User: A glutamine on one of the target's helices sits in the middle of this site, with a nanobody loop draped around it. The target is a plasmid stabilization system protein from Geotalea uraniireducens.

Target: MNKSMKIRFFPSAEAELQDAVNYFNSQCEGLGFEFAAEIQRTIERIISNPEAWTKLSVYCHRCRTKRFPHAVIYYIENNLLFVVSIMHMKREPNSWRTYLPPHKQ

Starting nanobody: QVQLQESGGGLVQAGGSLRLSCTVSGRLPSNFALGWFRQAAGKGREFVAAMSWSSGSTYHTDSVKGRFTISKDSAKNTMYLQMNSLKPEDTAVYYCAHGRESVFYTSERFYDNWGQGTQVTVSS

The two are predicted to dock like this:
């Protein structure tokens, strides 16, 4: 069941991931790829137990990475995992809401 | 969509070398990643190496690090996997895979399009 769940990145999450990877690689060679691997592991934790993680709204949850100060903001609909944001936990806590249509905020 | 074609597989003695090619065609985004996966008989498909097309950054799984080198020819839309010091354990069908993000991943779940595979057989 969970093995068939497809993953969709919002354009915002895709950009945030790329920016973070570029940033970490500029700080230490290979660190950005460690970050991407941690995001992959975080998404796999979400897929394994999608309702286990902090609920932020009617639809959205937050699952924190273990090795970085970042979290994956997501919701699930029709067996699709939508990644809304990959945000640094020091950012304004609700900054991800503007990425969603009003009825999903 | 995106289409992938692998080539360069074959039979080689242990210690030998092969170079695999993956040619990408179709409708390509400005940023994407390409990966190499392999599947030995009776086993699951496992990650080998990947590159971010735009940045040229690469990553290799530990078992091939130092022996395999991933590279590209942007003019030909082709990724290469140079495989040196081959071992019988490297025997597998090798697949090229395409992901939409410019950041590569090690899990096949993140790759949308796959080639048909090319057989690499390393004899002892």
């Amino acid at each position: 069941m969970n093995k068939s769940m497809k993953i969709r990145f919002f354009p915002s999450a895709e950009a945030e991931l790329q920016d973070a990877v570029n940033y970490f690689n500029s700080q230490c060679e290979g660190l950005g790829f460690e970050f991407a691997a941690e995001i992959q592991r975080t998404i796999e934790r979400i897929i394994s137990n999608p309702e286990a993680w902090t609920k932020l709204s009617v639809y959205c949850h937050r699952c924190r990475t273990k090795r970085f100060p970042h979290a994956v903001i997501y919701y699930i609909e029709n067996n699709l995992l939508f990644v809304v944001s990959i945000m640094h936990m020091k950012r304004e806590p609700n900054s991800w809401r503007t990425y969603l249509p009003p009825h999903k905020q | 969509q995106v289409q992938l074609q692998e080539s360069g597989g074959g039979l080689v003695q242990a210690g030998g070398s092969l170079r695999l090619s993956c040619t990408v065609s179709g409708r390509l985004p400005s940023n994407f990643a390409l990966g190499w996966f392999r599947q030995a008989a009776g086993k699951g498909r496992e990650f080998v190496a990947a590159m971010s097309w735009s940045s040229g950054s690469t990553y290799h799984t530990d078992s091939v690090k130092g022996r395999f080198t991933i590279s590209k020819d942007s003019a030909k839309n082709t990724m290469y996997l140079q495989m040196n010091s081959l071992k019988p354990e490297d025997t597998a069908v090798y697949y090229c895979a395409h992901g939409r993000e410019s950041v590569f991943y090690t899990s096949e779940r993140f790759y949308d399009n796959w080639g048909q595979g090319t057989q690499v057989t390393v004899s002892s």

How do they meet?

Expert: Through the nanobody's CDR3, where every replacement discussed here lies. It hydrogen-bonds to that glutamine, target Gln40, and covers hydrophobic residues on nearby helices and a strand. Numbering is sequential along each chain. All structures and binding changes come from computational modelling, not measurement.

User: What does Arg109→Gln do?

Expert: It ranks worse than the starting design. Arg109 hydrogen-bonds to the backbone of target Lys3 and Met5 and lies against Ile7 and Ile47. The mutant has no reliable pose; glutamine may be too short for both jobs.

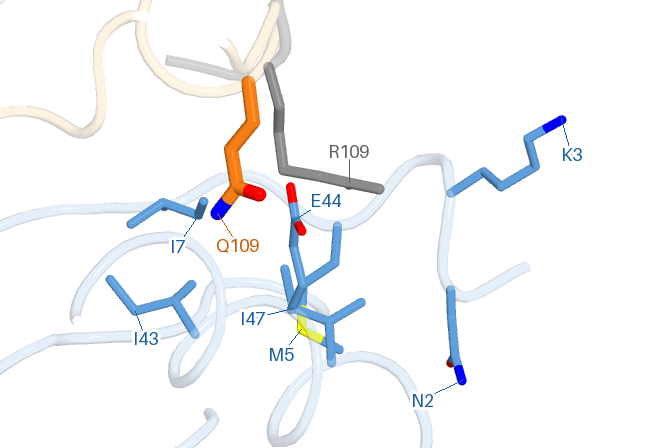
Arg109→Gln, overlaid on the earlier pose near target Lys3, Met5, Ile7 and Ile47, with the old side chain gray, the new orange and the target blue. Dashes in these pictures mark polar contacts in a single prediction; the discussion ignores those that don't recur across predictions.

User: And Arg109→Asp?

Expert: Predicted binding is weaker than at the start, and the placement is uncertain. Aspartate is shorter still and cannot donate arginine's hydrogen bonds to the target backbone.

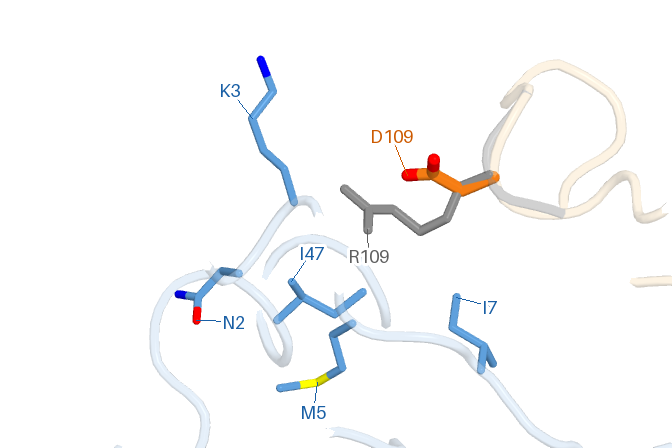
Arg109→Asp, overlaid on the earlier pose near target Lys3, Met5 and Ile47.

User: What about Phe104→Met?

Expert: This mutant ranks better and becomes the current lead. Both side chains rest on target Phe33, and binder Ser107 loses a backbone hydrogen bond to target Gln40. Flexible methionine may fit the ring more comfortably, but the contacts don't explain the gain.

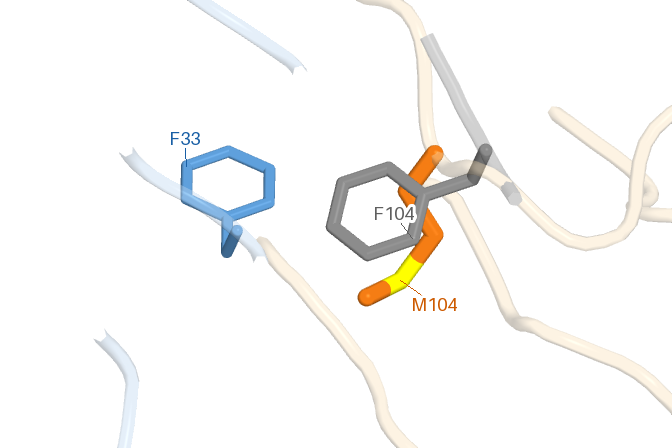
Phe104→Met beside target Phe33.

User: With Met104 in place, what about Tyr105→Val?

Expert: Predicted affinity is far lower. Tyr105 leans on target Gln40, whereas the valine mutant has no dependable pose. A short, branched side chain probably cannot fill the ring's space.

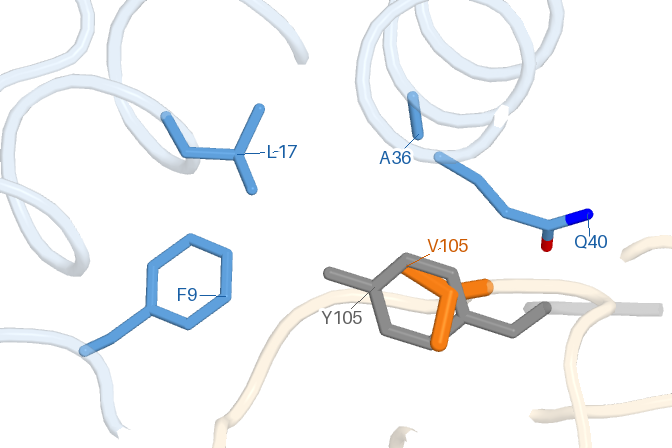
Tyr105→Val amid target Phe9, Leu17, Ala36 and Gln40.

User: Tyr105→Thr?

Expert: It too ranks far worse than the current lead, with its position unresolved. Threonine has a hydroxyl, but that apparently cannot substitute for a ring against target Gln40.

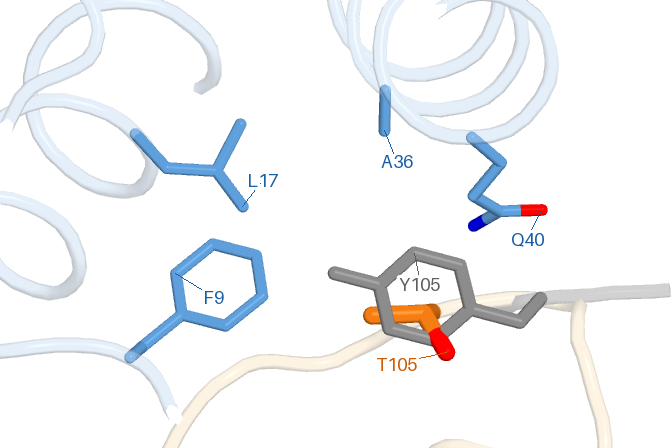
Tyr105→Thr amid target Phe9, Leu17, Ala36 and Gln40.

User: How does Thr106→Trp fare?

Expert: It is far inferior by the score. Thr106 hydrogen-bonds to target Gln40 through both backbone and side chain. No trustworthy pose emerges with tryptophan, which removes the hydroxyl and may crowd the helix.

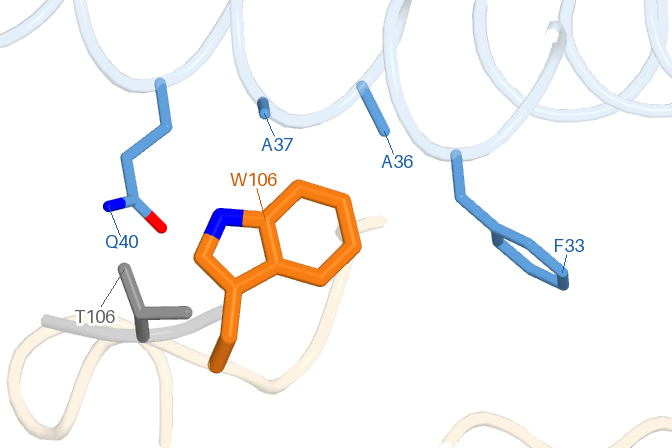
Thr106→Trp near target Phe33, Ala36, Ala37 and Gln40.

User: What about Arg109→Gln, now alongside Met104?

Expert: Predicted binding is much weaker, and the pose is again uncertain. Arginine's reach to the backbone of target Lys3 and Met5 seems to matter in either background.

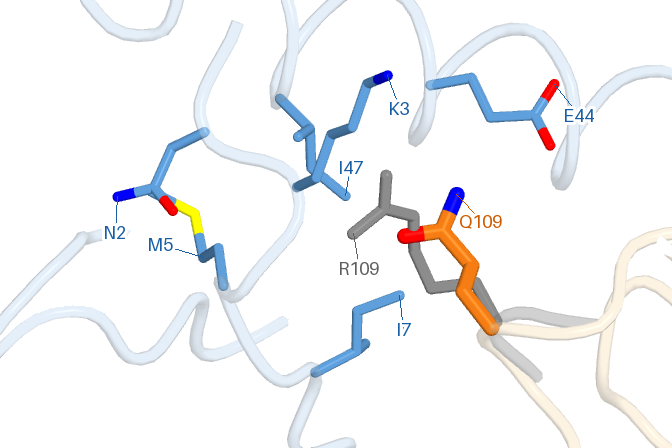
Arg109→Gln, overlaid on the earlier pose near target Lys3, Met5, Glu44 and Ile47.

User: Ser102→Pro?

Expert: That ranks worse. Ser102 only grazes target Gln18 in the current lead, so lost contact explains little. The mutant cannot be placed reliably; proline may constrain the loop awkwardly.

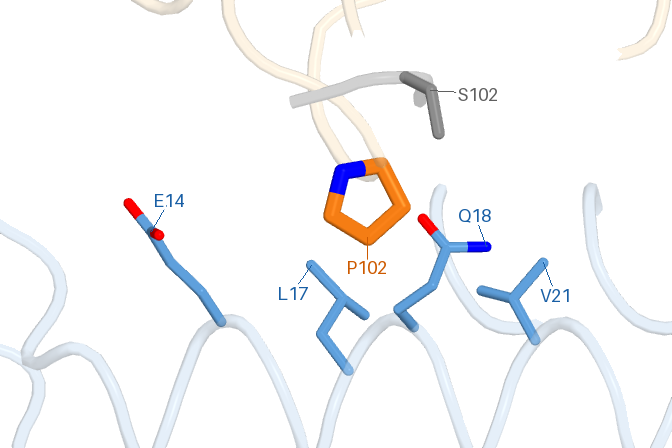
Ser102→Pro, overlaid on the earlier pose near target Glu14, Leu17 and Gln18.

User: What happens with Phe110→Ile?

Expert: Predicted affinity is lower. Phe110 nestles against target Ile7, Gln40 and Ile43, bridging strand and helix. Isoleucine gives no clear pose, perhaps because it lacks the ring's breadth.

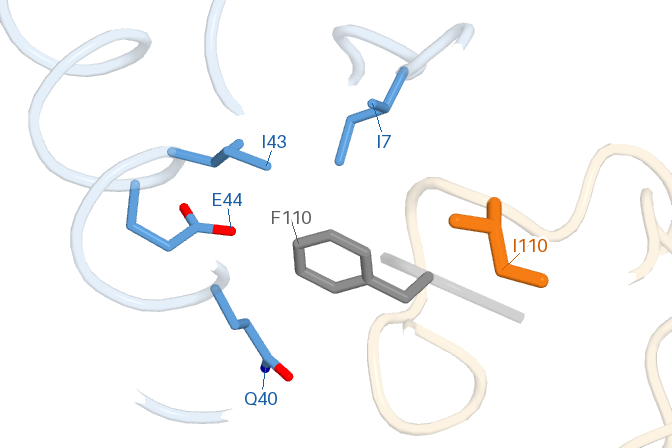
Phe110→Ile beside target Ile7, Gln40 and Ile43.

User: What does Thr106→Val do?

Expert: The mutant ranks far worse, and its placement is doubtful. Valine is nearly threonine's shape, with a methyl in place of the hydroxyl. Bulk is therefore an unlikely cause, which points to the side-chain hydrogen bond with target Gln40 as what both replacements at this position lack.

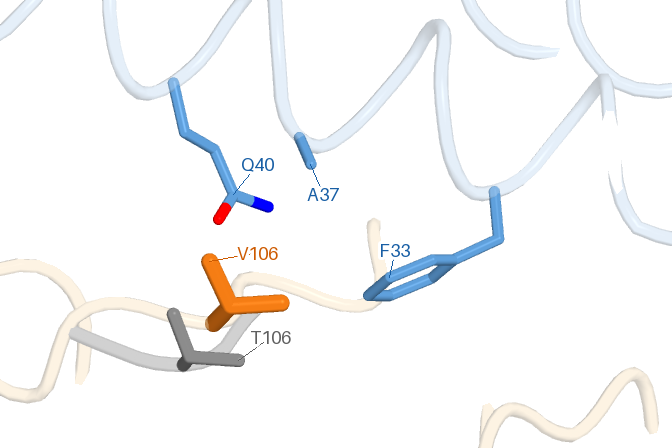
Thr106→Val near target Phe33, Ala37 and Gln40.

User: And Phe110→Val?

Expert: It is inferior by the score, also without a settled pose. Valine is smaller even than isoleucine and probably cannot span target Ile7, Gln40 and Ile43. Being hydrophobic does not seem to be enough here.

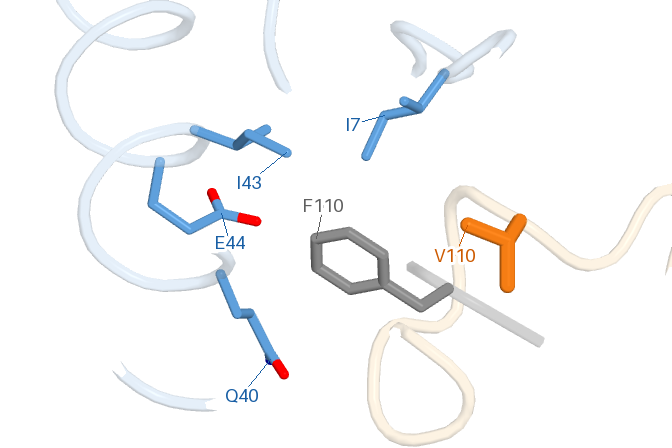
Phe110→Val beside target Ile7, Gln40 and Ile43.

User: How about Tyr105→Phe?

Expert: Predicted binding is much stronger, and this mutant is now the current lead. Where tyrosine lay against target Gln40, phenylalanine also reaches Phe9 and Leu17. Elsewhere, binder Ser107 regains its backbone hydrogen bond to target Gln40, and binder Asp112 forms a salt bridge with target Arg8. Dropping the hydroxyl probably lets the ring settle among hydrophobic neighbours without burying a polar group. Together with the valine and threonine results, this suggests a position that suits a large, nonpolar ring.

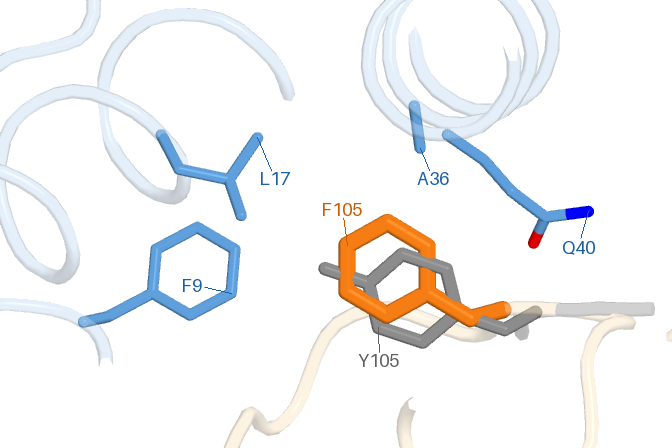
Tyr105→Phe amid target Phe9, Leu17, Ala36 and Gln40.

User: With Met104 and Phe105 in place, what does Asp112→Trp do?

Expert: It ranks far worse. The salt bridge to target Arg8 gives way to a tryptophan lying against that arginine. The ring apparently fails to make up for the lost charge pairing, and its bulk may also disturb the loop.

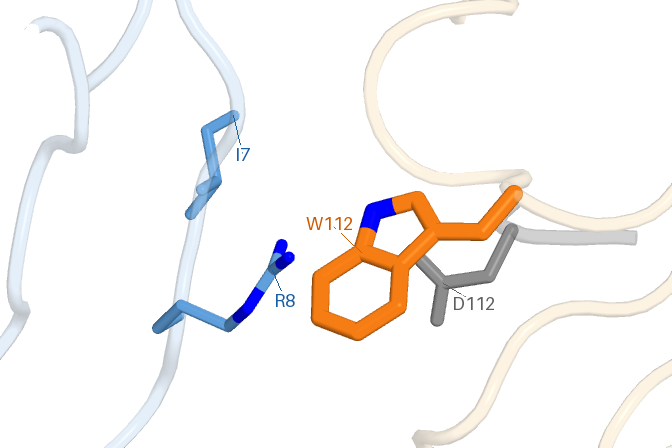
Asp112→Trp near target Ile7 and Arg8.

User: Arg100→Ile?

Expert: Predicted affinity is higher, so this becomes the current lead. Arg100 holds a positive charge close to target Arg8, while isoleucine sits against Ile7 and Phe9 on the target's strand. Binder Met104 picks up contact with target Phe33, and binder Phe105 with target Ala36. Trading likely repulsion for hydrophobic contact could account for the gain. The Asp112 salt bridge disappears, so that pairing does not look essential.

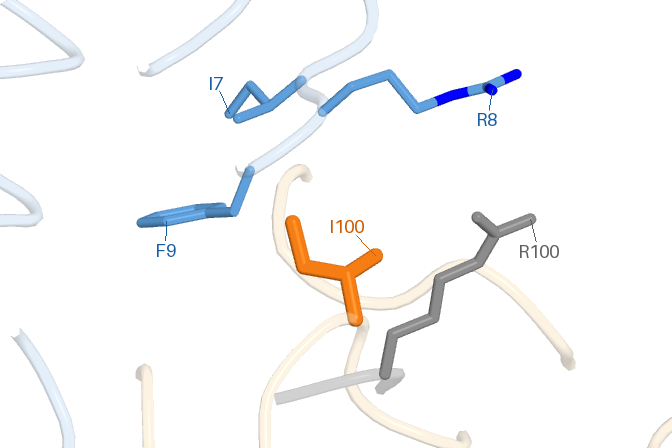
Arg100→Ile beside target Ile7, Arg8 and Phe9.

User: Adding to those three replacements, what about Val103→Gln?

Expert: It ranks about the same, and the current lead keeps valine. Val103 touches target Leu17, Val21 and Ala36. Glutamine retains the first two, gives up Ala36 and hydrogen-bonds to target Gln18. Binder Glu101 gains contact with target Leu17, while binder Thr106 loses contact with target Phe33. The gains and losses appear to cancel.

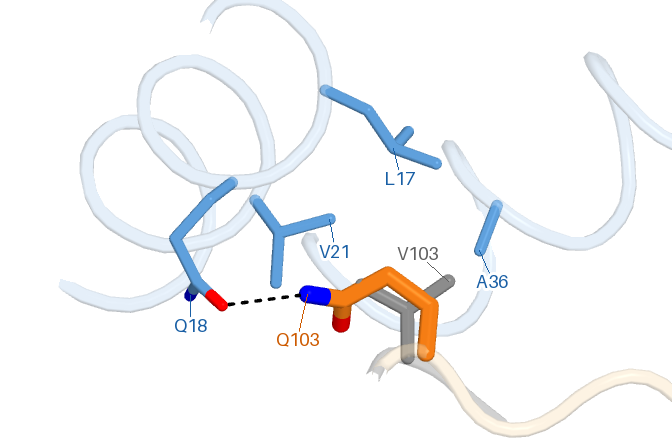
Val103→Gln amid target Leu17, Gln18, Val21 and Ala36.

User: What happens with Ile100→Gln?

Expert: Predicted binding is weaker. Isoleucine's contacts with target Ile7 and Phe9 vanish, and glutamine finds no lasting partner. Both residues are uncharged, so isoleucine's advantage probably involves hydrophobic packing as well as relief from the repulsion with target Arg8.

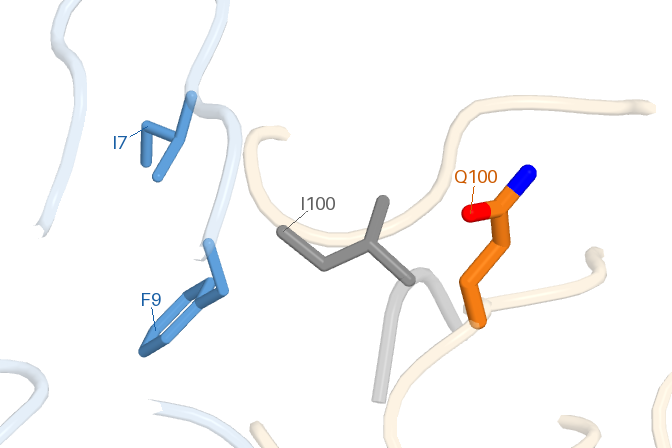
Ile100→Gln near target Ile7 and Phe9.

User: And Ser102→Ala?

Expert: This mutant is far inferior by the score. In the current lead, Ser102 hydrogen-bonds to target Gln18, whereas alanine only brushes Leu17 and Gln18. Binder Phe105 loses contact with target Ala36 and binder Thr106 with target Phe33, though binder Arg109 gains contact with target Lys3. The serine hydroxyl, which proline also lacks, may help hold the loop in position.

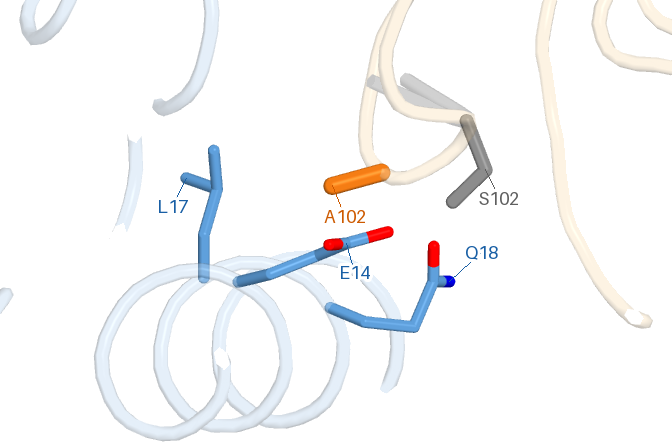
Ser102→Ala near target Glu14, Leu17 and Gln18.

User: Which design is best overall?

Expert: The one carrying Arg100→Ile, Phe104→Met and Tyr105→Phe. It ranks far better than the start, and its interface is predicted with confidence.

Final nanobody: QVQLQESGGGLVQAGGSLRLSCTVSGRLPSNFALGWFRQAAGKGREFVAAMSWSSGSTYHTDSVKGRFTISKDSAKNTMYLQMNSLKPEDTAVYYCAHGIESVMFTSERFYDNWGQGTQVTVSS

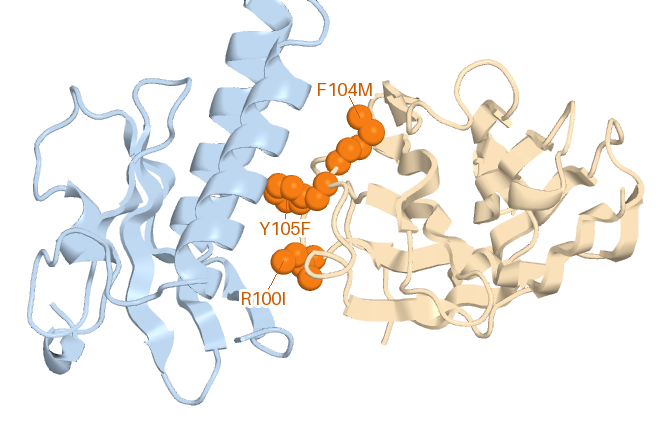
The whole final complex, with the target pale blue, the binder pale orange and the side chains that differ from the start as orange spheres.

User: So what does this target want from a binder?

Expert: The predictions favor a CDR3 that combines hydrophobic coverage with a few well-placed hydrogen bonds. On the hydrophobic side, they favor binder Ile100 against target Ile7 and Phe9, Phe105 against Leu17, Ala36 and Gln40, and Phe110 across Ile7, Gln40 and Ile43. Methionine is preferred to phenylalanine at binder position 104, beside target Phe33, and position 103 accepts either valine or glutamine.

On the polar side, they favor keeping the hydroxyls of binder Ser102 and Thr106, for target Gln18 and Gln40 respectively. Binder Ser107, never varied, hydrogen-bonds to target Gln40 and Glu44. Position 109 appears to need arginine's length and charge: in the final model it lies along target Ile7 and Ile47, hydrogen-bonds to the backbone of Asn2 and forms a salt bridge with Glu44.

The predictions argue against small branched side chains at binder positions 105 and 110, a hydroxyl on the ring at 105, arginine or glutamine at 100, and tryptophan at 106 or 112.